The starting design was a 64-residue minibinder with two helices, set against a DUF2846 domain-containing protein from Gammaproteobacteria.

The target sequence was: MKHFSFILILLFISSCATGPTYEQYTNTDAACIKGDMANFFKFFASGEAHVNILEIDGLPVNKGGGFSCVSPGKHSFGVVANNNYRNVNDYIDLNLESGRKYQLKANLAGISFWFKLHDITNNSDQIVQEFKLKVNGQDTPVTVPIFIPAQ

The binder began as: QDEDERRRRRRRLDRAQRRLQQLAQRISDSDGDDDGDDDDADEYLYYYNLYRYYYYNYLRDRDQ

Modelled complex:
């Protein structure tokens, strides 16, 4: 009993070591947003951009490939775009309307990623906001293996 | 400066790095059958972006 409880506490403490995460807004007026998932082979072969939303209002978003939902209005989003050649990350304020669904896309244009917020509610597609972020520097002290799979 | 927040960012960075190494190995080991690789490939790109996101944020805050 004590040893089982101690093990549970240790597991819980390890999870809390990464801090609190963003809790999804579940009311019916939610505004929802997702990034843009690149095809793995096109990412490495042709530099297709992969876009994620990694923080909302200063809190990390738990891993997921789908939408993150917020209350309607203005929120701060930690965004990243990467096309295997260049990358950028920043905090961006976006104003999201009640009940709408959005997809954030980006492509590299010169030394900046051009971000476009698409309203995709009910299978529509309309660009409603745009902004540019200048790419990060190219120094990468990454020791993680980077590979391009055979095509 | 909030040392606990810096430690949390460092742990997120380290976890992302470890997860990338795992995924790179799994994708490399699964040659000859690409159907199982789609979920791992998508997850690799997620952690690739997560690692870079916290790497640049960590450097920005390291010397405060």
């Amino acid at each position: 009993m004590k040893h089982f409880s101690f093990i549970l506490i240790l597991l819980f403490i390890s999870s809390c070591a990464t801090g609190p995460t963003y809790e999804q807004y579940t009311n019916t007026d939610a505004a929802c947003i997702k990034g843009d998932m690149a095809n793995f082979f096109k990412f490495f072969a042709s530099g297709e951009a992969h876009v994620n939303i990694l923080e909302i209002d200063g809190l990390p978003v738990n891993k997921g490939g789908g939408f993150s939902c917020v209350s309607p209005g203005k929120h701060s989003f930690g965004v990243v775009a990467n096309n295997n050649y260049r990358n950028v990350n920043d905090y961006i304020d976006l104003n999201l309307e009640s009940g709408r669904k959005y997809q954030l896309k980006a492509n590299l244009a010169g030394i900046s990623f051009w971000f476009k917020l698409h309203d995709i509610t009910n299978n529509s597609d309309q660009i409603v906001q745009e902004f540019k972020l200048k790419v990060n520097g190219q120094d990468t002290p990454v020791t993680v293996p980077i590979f391009i799979p055979a095509q | 400066q909030d040392e606990d927040e810096r430690r949390r960012r460092r742990r997120r960075l380290d976890r992302a790095q470890r997860r990338l190494q795992q995924l790179a190995q799994r994708i490399s080991d699964s040659d000859g059958d690409d159907d199982g690789d789609d979920d791992d490939a998508d997850e690799y790109l997620y952690y690739y972006n997560l690692y870079r996101y916290y790497y640049y944020n960590y450097l920005r805050d390291r010397d405060q």

Every structure and binding outcome here was computed, and none was measured.

The second helix made most of the interface. Binder residues Tyr44 and Leu45 lay in an aromatic patch around the target's Phe40, Phe43 and Phe44. Further along, the binder's Asn49 formed hydrogen bonds with the target, and its Tyr53 and Tyr54 both bonded to target Glu55. The first helix rested arginines near target Thr18 and placed its Ile27 against target Phe40 and Phe147.

In the first trial, Tyr44Ala was predicted to make recognition of the target deteriorate. The tyrosine had nestled among target Phe40, Phe44 and Phe147 while hydrogen-bonding to the backbone of Pro145. With alanine, the binder could not be placed reliably, which suggested that a methyl group was no substitute for the ring and its hydroxyl.

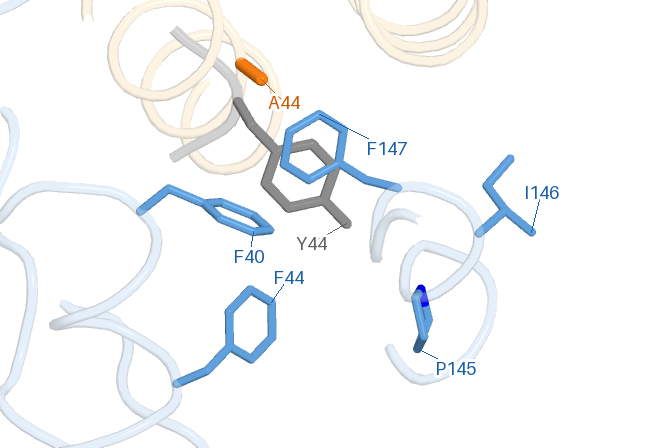
Tyr44Ala is shown with the old side chain in gray, the new one in orange, and target residues including Phe40, Phe44 and Phe147 in blue. Dashes in these pictures mark polar contacts in a single prediction; the discussion ignores those that don't recur across predictions.

Tyr55Phe, in trial 2, made predicted binding little different. The tyrosine had no consistent partner, whereas phenylalanine leaned against target Pro141. Aromatic rings often pair well with proline, but this contact brought no clear benefit, and the starting design was kept.

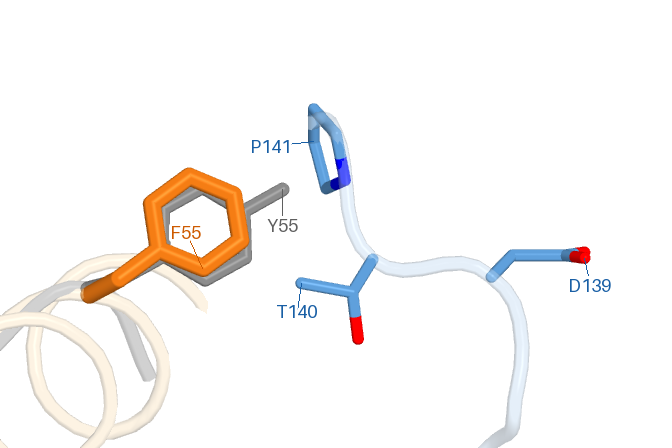
Tyr55Phe is shown beside target Asp139, Thr140 and Pro141.

Trial 3 combined Ala41Lys with Tyr56Ser, and for this binder the pair helped predicted binding greatly. Alanine had reached only target Phe40, while lysine lay against both Phe40 and Phe41, plausibly using the hydrocarbon part of its long side chain. Binder Tyr56 had rested on target Asn136 and bonded to the backbone of Gly137; serine instead hydrogen-bonded to Asn89 and Asn136, a natural role for a small hydroxyl among amides. Neither mutation was tested alone, so the credit belonged to the pair. Both were carried forward in the best design so far.

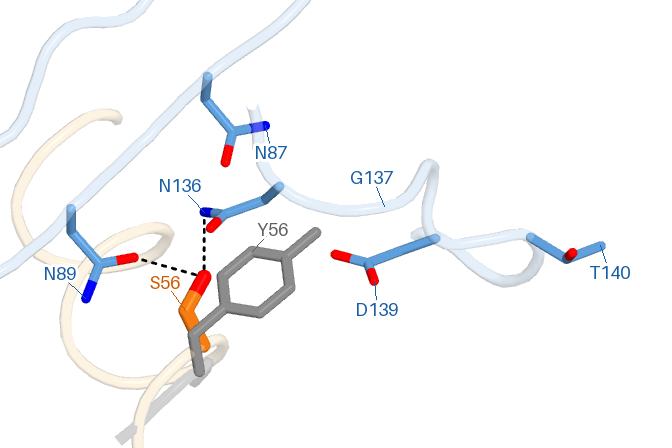
Tyr56Ser is shown among target Asn89, Asn136 and Gly137.

With Gln21Met in trial 4, recognition was expected to continue essentially unaltered. Both side chains lay against target Pro145, so the glutamine's amide seemed dispensable for that contact. The mutation was not kept.

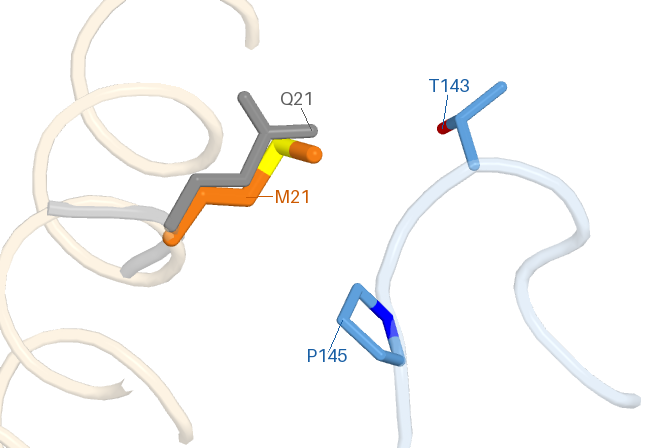
Gln21Met is shown next to target Thr143 and Pro145.

In trial 5, Tyr51Leu and Leu59Pro made modelled binding much weaker. Leucine at 51 preserved the contact with target Val144 but lost the tyrosine's hydrogen bond to Thr143. Position 59 had no regular partner before or after, yet proline tends to disrupt helices, and the binder did shift on the target. Either mutation could have been responsible.

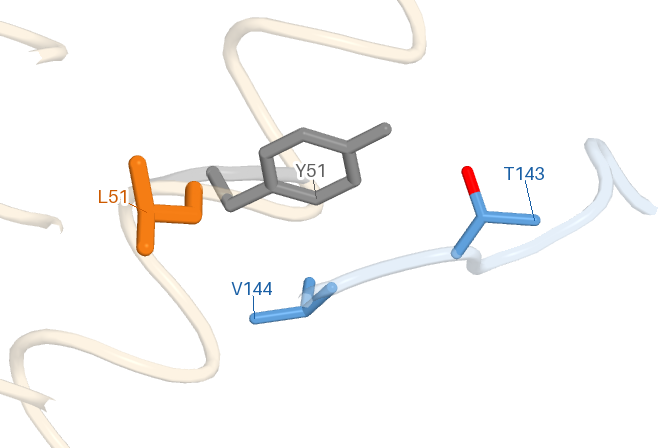
Tyr51Leu is shown with target Thr143 and Val144.

Arg8Leu and Tyr54Ile, paired in trial 6, severely hindered predicted binding. Arginine had lain against target Thr18, which leucine only grazed. Isoleucine had no hydroxyl to replace the tyrosine's hydrogen bond to target Glu55, and it found no other lasting contact. Both positions probably suffered from shorter, purely nonpolar side chains, though their shares could not be separated.

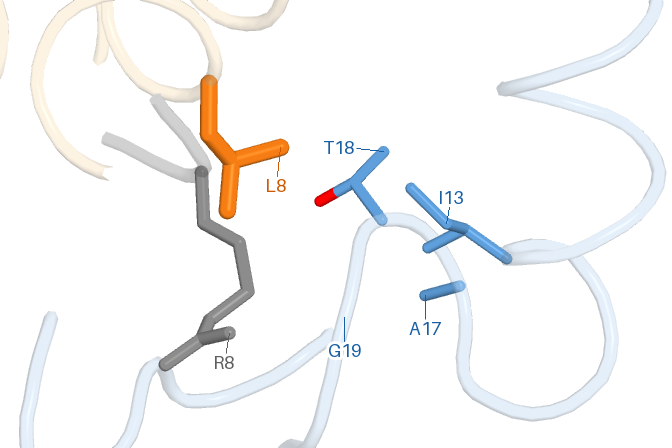
Arg8Leu is shown near target Ala17, Thr18 and Gly19.

When Ile27Lys was made in trial 7, computed recognition deteriorated. Isoleucine had bridged target Phe40 and Phe147, whereas lysine held only Phe40, and binder Tyr44 lost its bond to the backbone of target Pro145. A compact hydrophobic side chain apparently suited these rings better than a charged one.

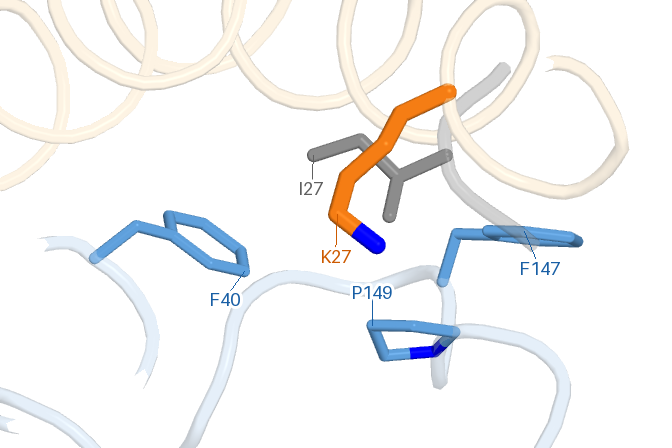
Ile27Lys is shown alongside target Phe40, Phe147 and Pro149.

Leu45Phe, alone in trial 8, made predicted binding far weaker. Leucine had fitted among target Ala38, Phe40, Phe43, Phe44 and His50. Phenylalanine lost Ala38 and Phe44, and the binder's Ile27 and Tyr44 both came away from target Phe40. An extra ring might seem a good match for an aromatic pocket, but this one appeared to select for leucine's shape.

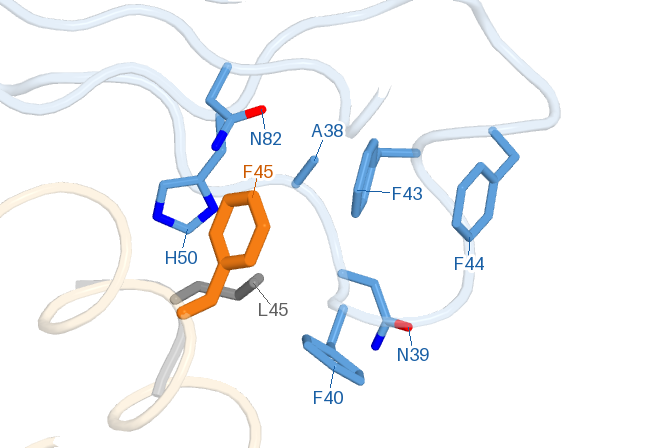
Leu45Phe is shown amid target Ala38, Phe40, Phe43, Phe44 and His50.

Trial 9 brought Arg11Val and Gln21Trp, which together were about neutral for modelled binding. Valine gave up the arginine's contact with target Ala17, including a backbone hydrogen bond. Tryptophan kept target Pro145, added Val144 and bonded to the backbone of Thr143. The gain may have offset the loss, or neither may have mattered much. The pair was set aside.

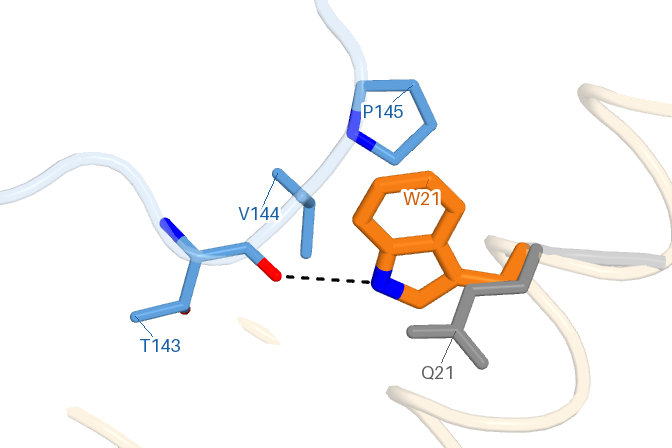
Gln21Trp is shown beside target Thr143, Val144 and Pro145.

With Ser28Ala and Asn49Ile in trial 10, recognition was predicted to decline. Position 28 merely exchanged a glancing contact with target Phe147 for one with Pro149. Binder Asn49, however, had hydrogen-bonded to target Asn52, Asn82 and the backbone of His50. Isoleucine occupied much the same site, touching Phe43, His50, Val80 and Asn82, but could form none of those bonds. That seemed the likelier cause, although it was not isolated.

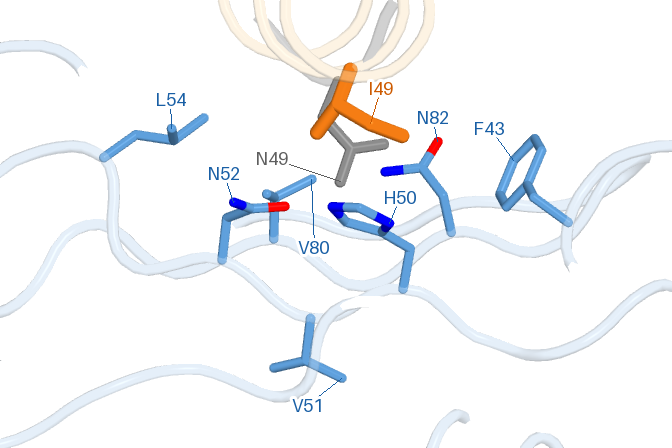
Asn49Ile is shown among target His50, Asn52, Val80 and Asn82.

In trial 11, Leu45Phe with Tyr53Leu made computed binding much weaker. The original leucine had filled the aromatic pocket, and the tyrosine had spread across target Leu54, Gly78, Val79, Val80 and Asn89 while bonding to Glu55. No trustworthy arrangement emerged for the mutant. Since Leu45Phe had been very damaging by itself, this said little about position 53.

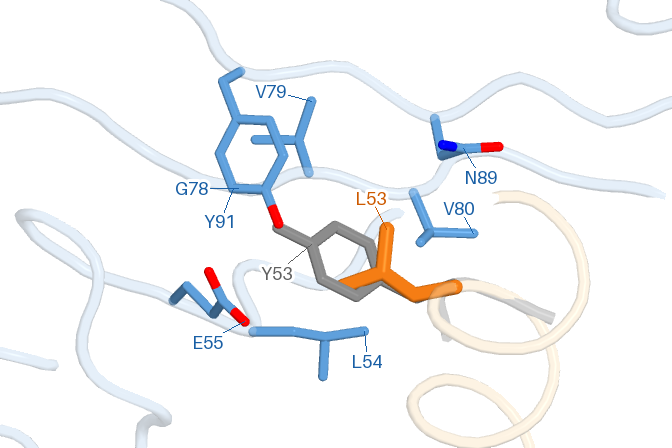
Tyr53Leu is shown with target Leu54, Glu55, Val80 and Asn89.

For this binder, Arg15His and Arg52Tyr in trial 12 were predicted to be roughly neutral. Histidine lost a faint contact with target Thr18, and tyrosine traded a salt bridge to target Asp139 for contacts with Asn87 and Pro141. Elsewhere, binder Arg8 slipped off Thr18. The salt bridge seemed replaceable, at least in this combination, and neither mutation was retained.

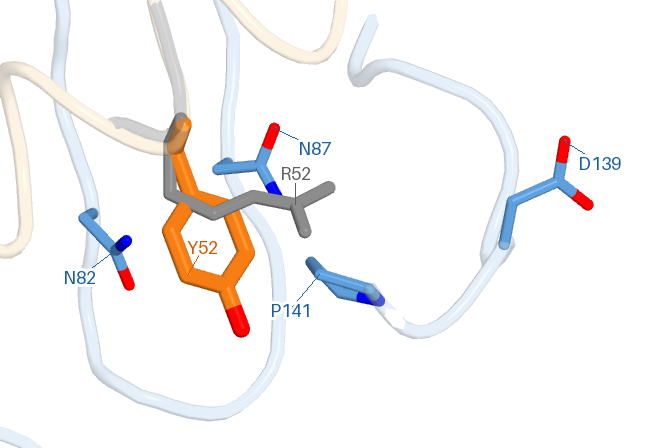
Arg52Tyr is shown near target Asn87, Asp139 and Pro141.

Once Leu45Asn and Arg60Glu were introduced in trial 13, modelled recognition deteriorated sharply. The binder's placement became too uncertain to read new contacts. Its Arg60 had only brushed target Asn89, while Leu45 had been surrounded by largely hydrophobic neighbors. A polar amide in that pocket was the more plausible problem, though the charge reversal could have contributed.

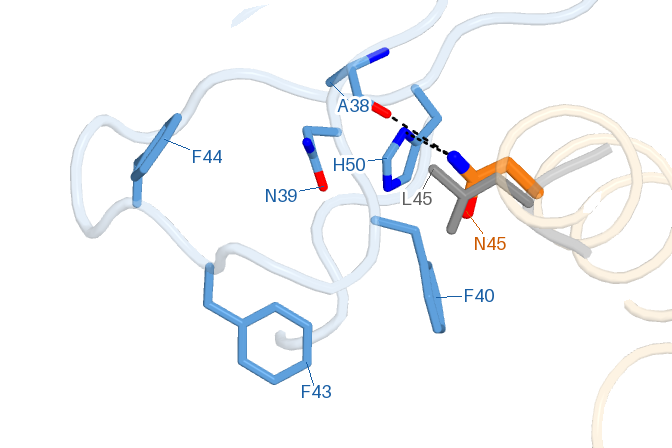
Leu45Asn is shown amid target Phe40, Phe43, Phe44 and His50.

Arg8Thr, in trial 14, made predicted binding weaker. The shorter threonine did not maintain the arginine's contact with target Thr18. Farther away, binder Tyr44 lost its hydrogen bond to target Pro145, and binder Arg52 its salt bridge to Asp139. The Thr18 contact and the salt bridge had both vanished without net cost in trial 12, so the contacts explained this result only in part.

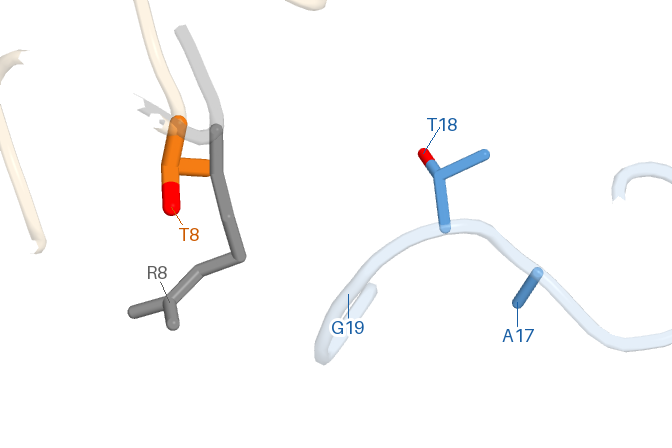
Arg8Thr is shown next to target Ala17, Thr18 and Gly19.

In trial 15, Leu50Ile neither helped nor hindered computed binding appreciably. Both isomers sat against target Leu54, suggesting that this hydrophobic contact tolerated a change in branching. Leucine stayed in the best design so far.

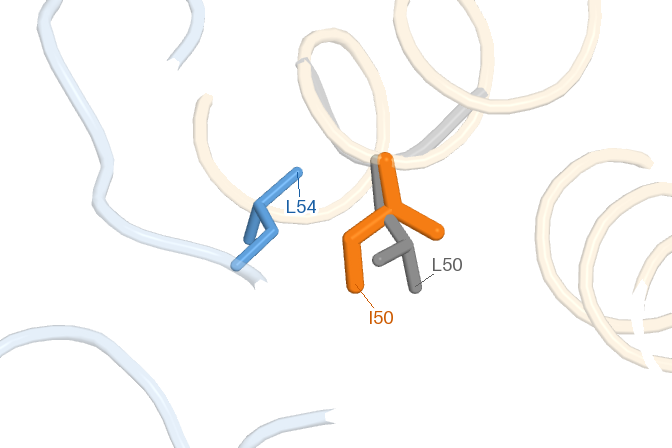
Leu50Ile is shown beside target Leu54.

With Tyr48Trp and Tyr51Ala in trial 16, recognition was expected to worsen. Tryptophan kept the tyrosine's contact with target Phe43 and extended to Phe44, Val142 and Val144. Alanine, meanwhile, surrendered both the bond to target Thr143 and the contact with Val144, and binder Ile27 left its phenylalanine partners. The larger ring either failed to make up for those losses or helped cause some of them.

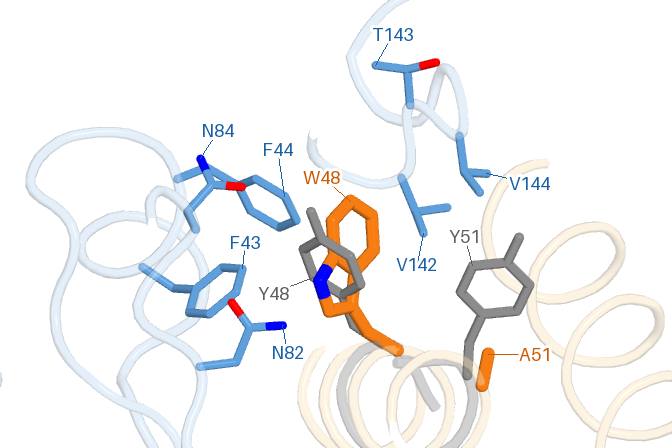
Tyr48Trp and Tyr51Ala are shown with target Phe43, Phe44, Val142, Thr143 and Val144.

Ile27Asp and Asn49Leu, in trial 17, made modelled binding far weaker. Aspartate abandoned target Phe40 and Phe147 and only skimmed Ile148. Leucine lay among target Met37, His50, Val80 and Asn82 without the asparagine's hydrogen bonds. This echoed trials 7 and 10, and the likely reading was a double mismatch: charge at a hydrophobic site, and hydrocarbon at a polar one.

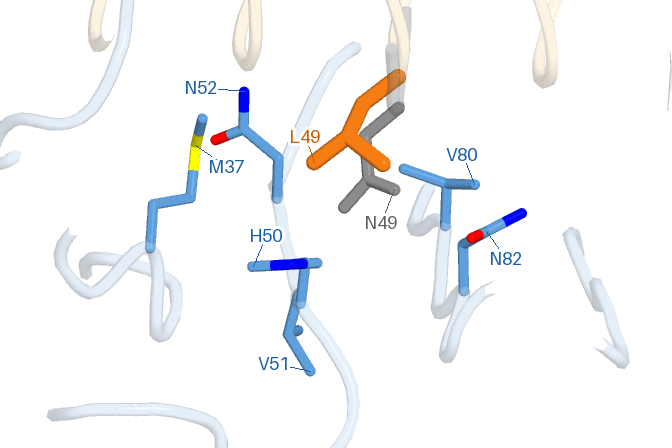
Asn49Leu is shown among target Met37, His50, Asn52, Val80 and Asn82.

Trial 18 paired Leu45Ile with Ser56Ala, which greatly hindered predicted binding. Like phenylalanine before it, isoleucine kept target Phe40, Phe43 and His50 but lost Ala38 and Phe44. Alanine lacked the hydroxyl that had bonded to target Asn89 and Asn136, and it scarcely reached Asn89. Both mutations looked conservative, yet either the altered fit or the missing bonds could have accounted for the drop.

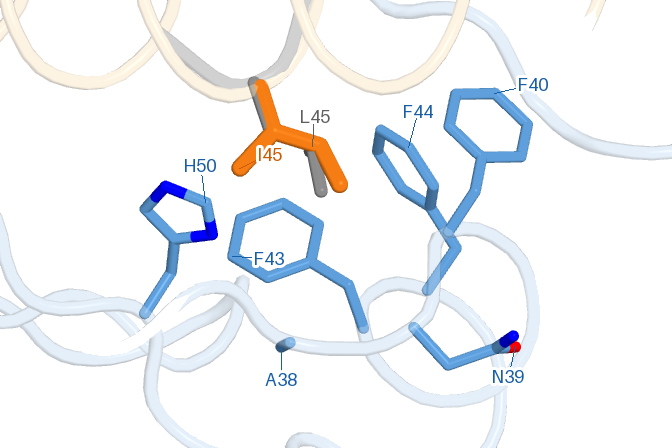
Leu45Ile is shown amid target Ala38, Phe40, Phe43, Phe44 and His50.

When Asn57Lys was made in trial 19, predicted recognition improved. Asparagine had hydrogen-bonded to target Asn89, and lysine bonded to Tyr91 instead. Its greater reach may have let it engage a new partner while binder Ser56 continued to hold Asn89. The mutation was kept.

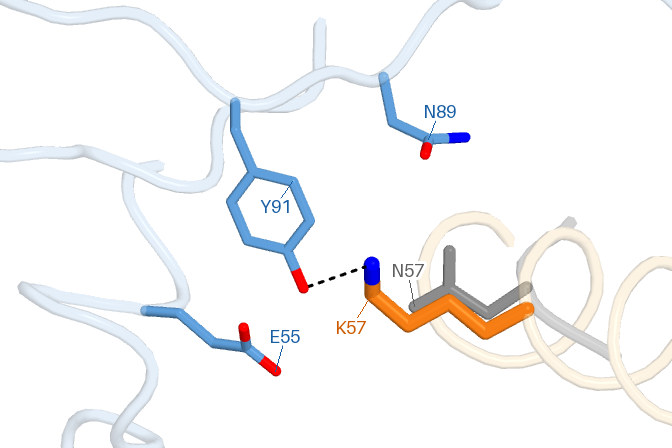
Asn57Lys is shown near target Glu55, Asn89 and Tyr91.

The best design overall thus carried Ala41Lys, Tyr56Ser and Asn57Lys. It was predicted to bind far better than the starting design, with a confidently modelled interface.

Its sequence was: QDEDERRRRRRRLDRAQRRLQQLAQRISDSDGDDDGDDDDKDEYLYYYNLYRYYYSKYLRDRDQ

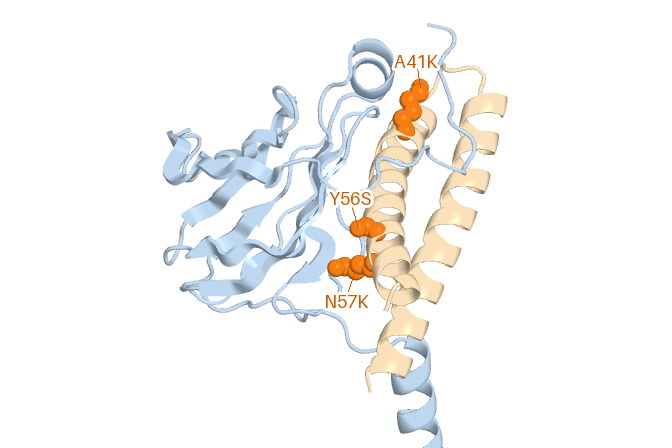
The whole final complex is shown with the target in pale blue, the binder in pale orange, and the side chains that differ from the start as orange spheres.

What the predictions favored, above all, was a close hydrophobic fit to the target's phenylalanine patch. On the binder, that meant leucine at 45, tyrosine at 44 and a nonpolar side chain such as isoleucine at 27, each supported by a single mutation. Arginine at 8 was also preferred, for less clear reasons.

Beyond that patch, they favored side chains able to form hydrogen bonds. Lysine at binder position 57, reaching target Tyr91, helped on its own. The evidence for asparagine at 49 and tyrosines at 51 and 54 came from paired mutations, as did that for serine at 56, whose gain was shared with a lysine at 41 lying along the target's aromatic rings. Binder Tyr53 covered a broad surface but was never tested alone, while positions 21, 50 and 55 tolerated the substitutions tried.

The changes to avoid, by these predictions, were reshaping Leu45 or making it polar, trimming Tyr44, putting charge at 27, and exchanging the hydrogen bonds of Asn49 for hydrophobic bulk. Proline within the second helix was also suspect, and a larger side chain with new contacts was no guarantee of better predicted binding.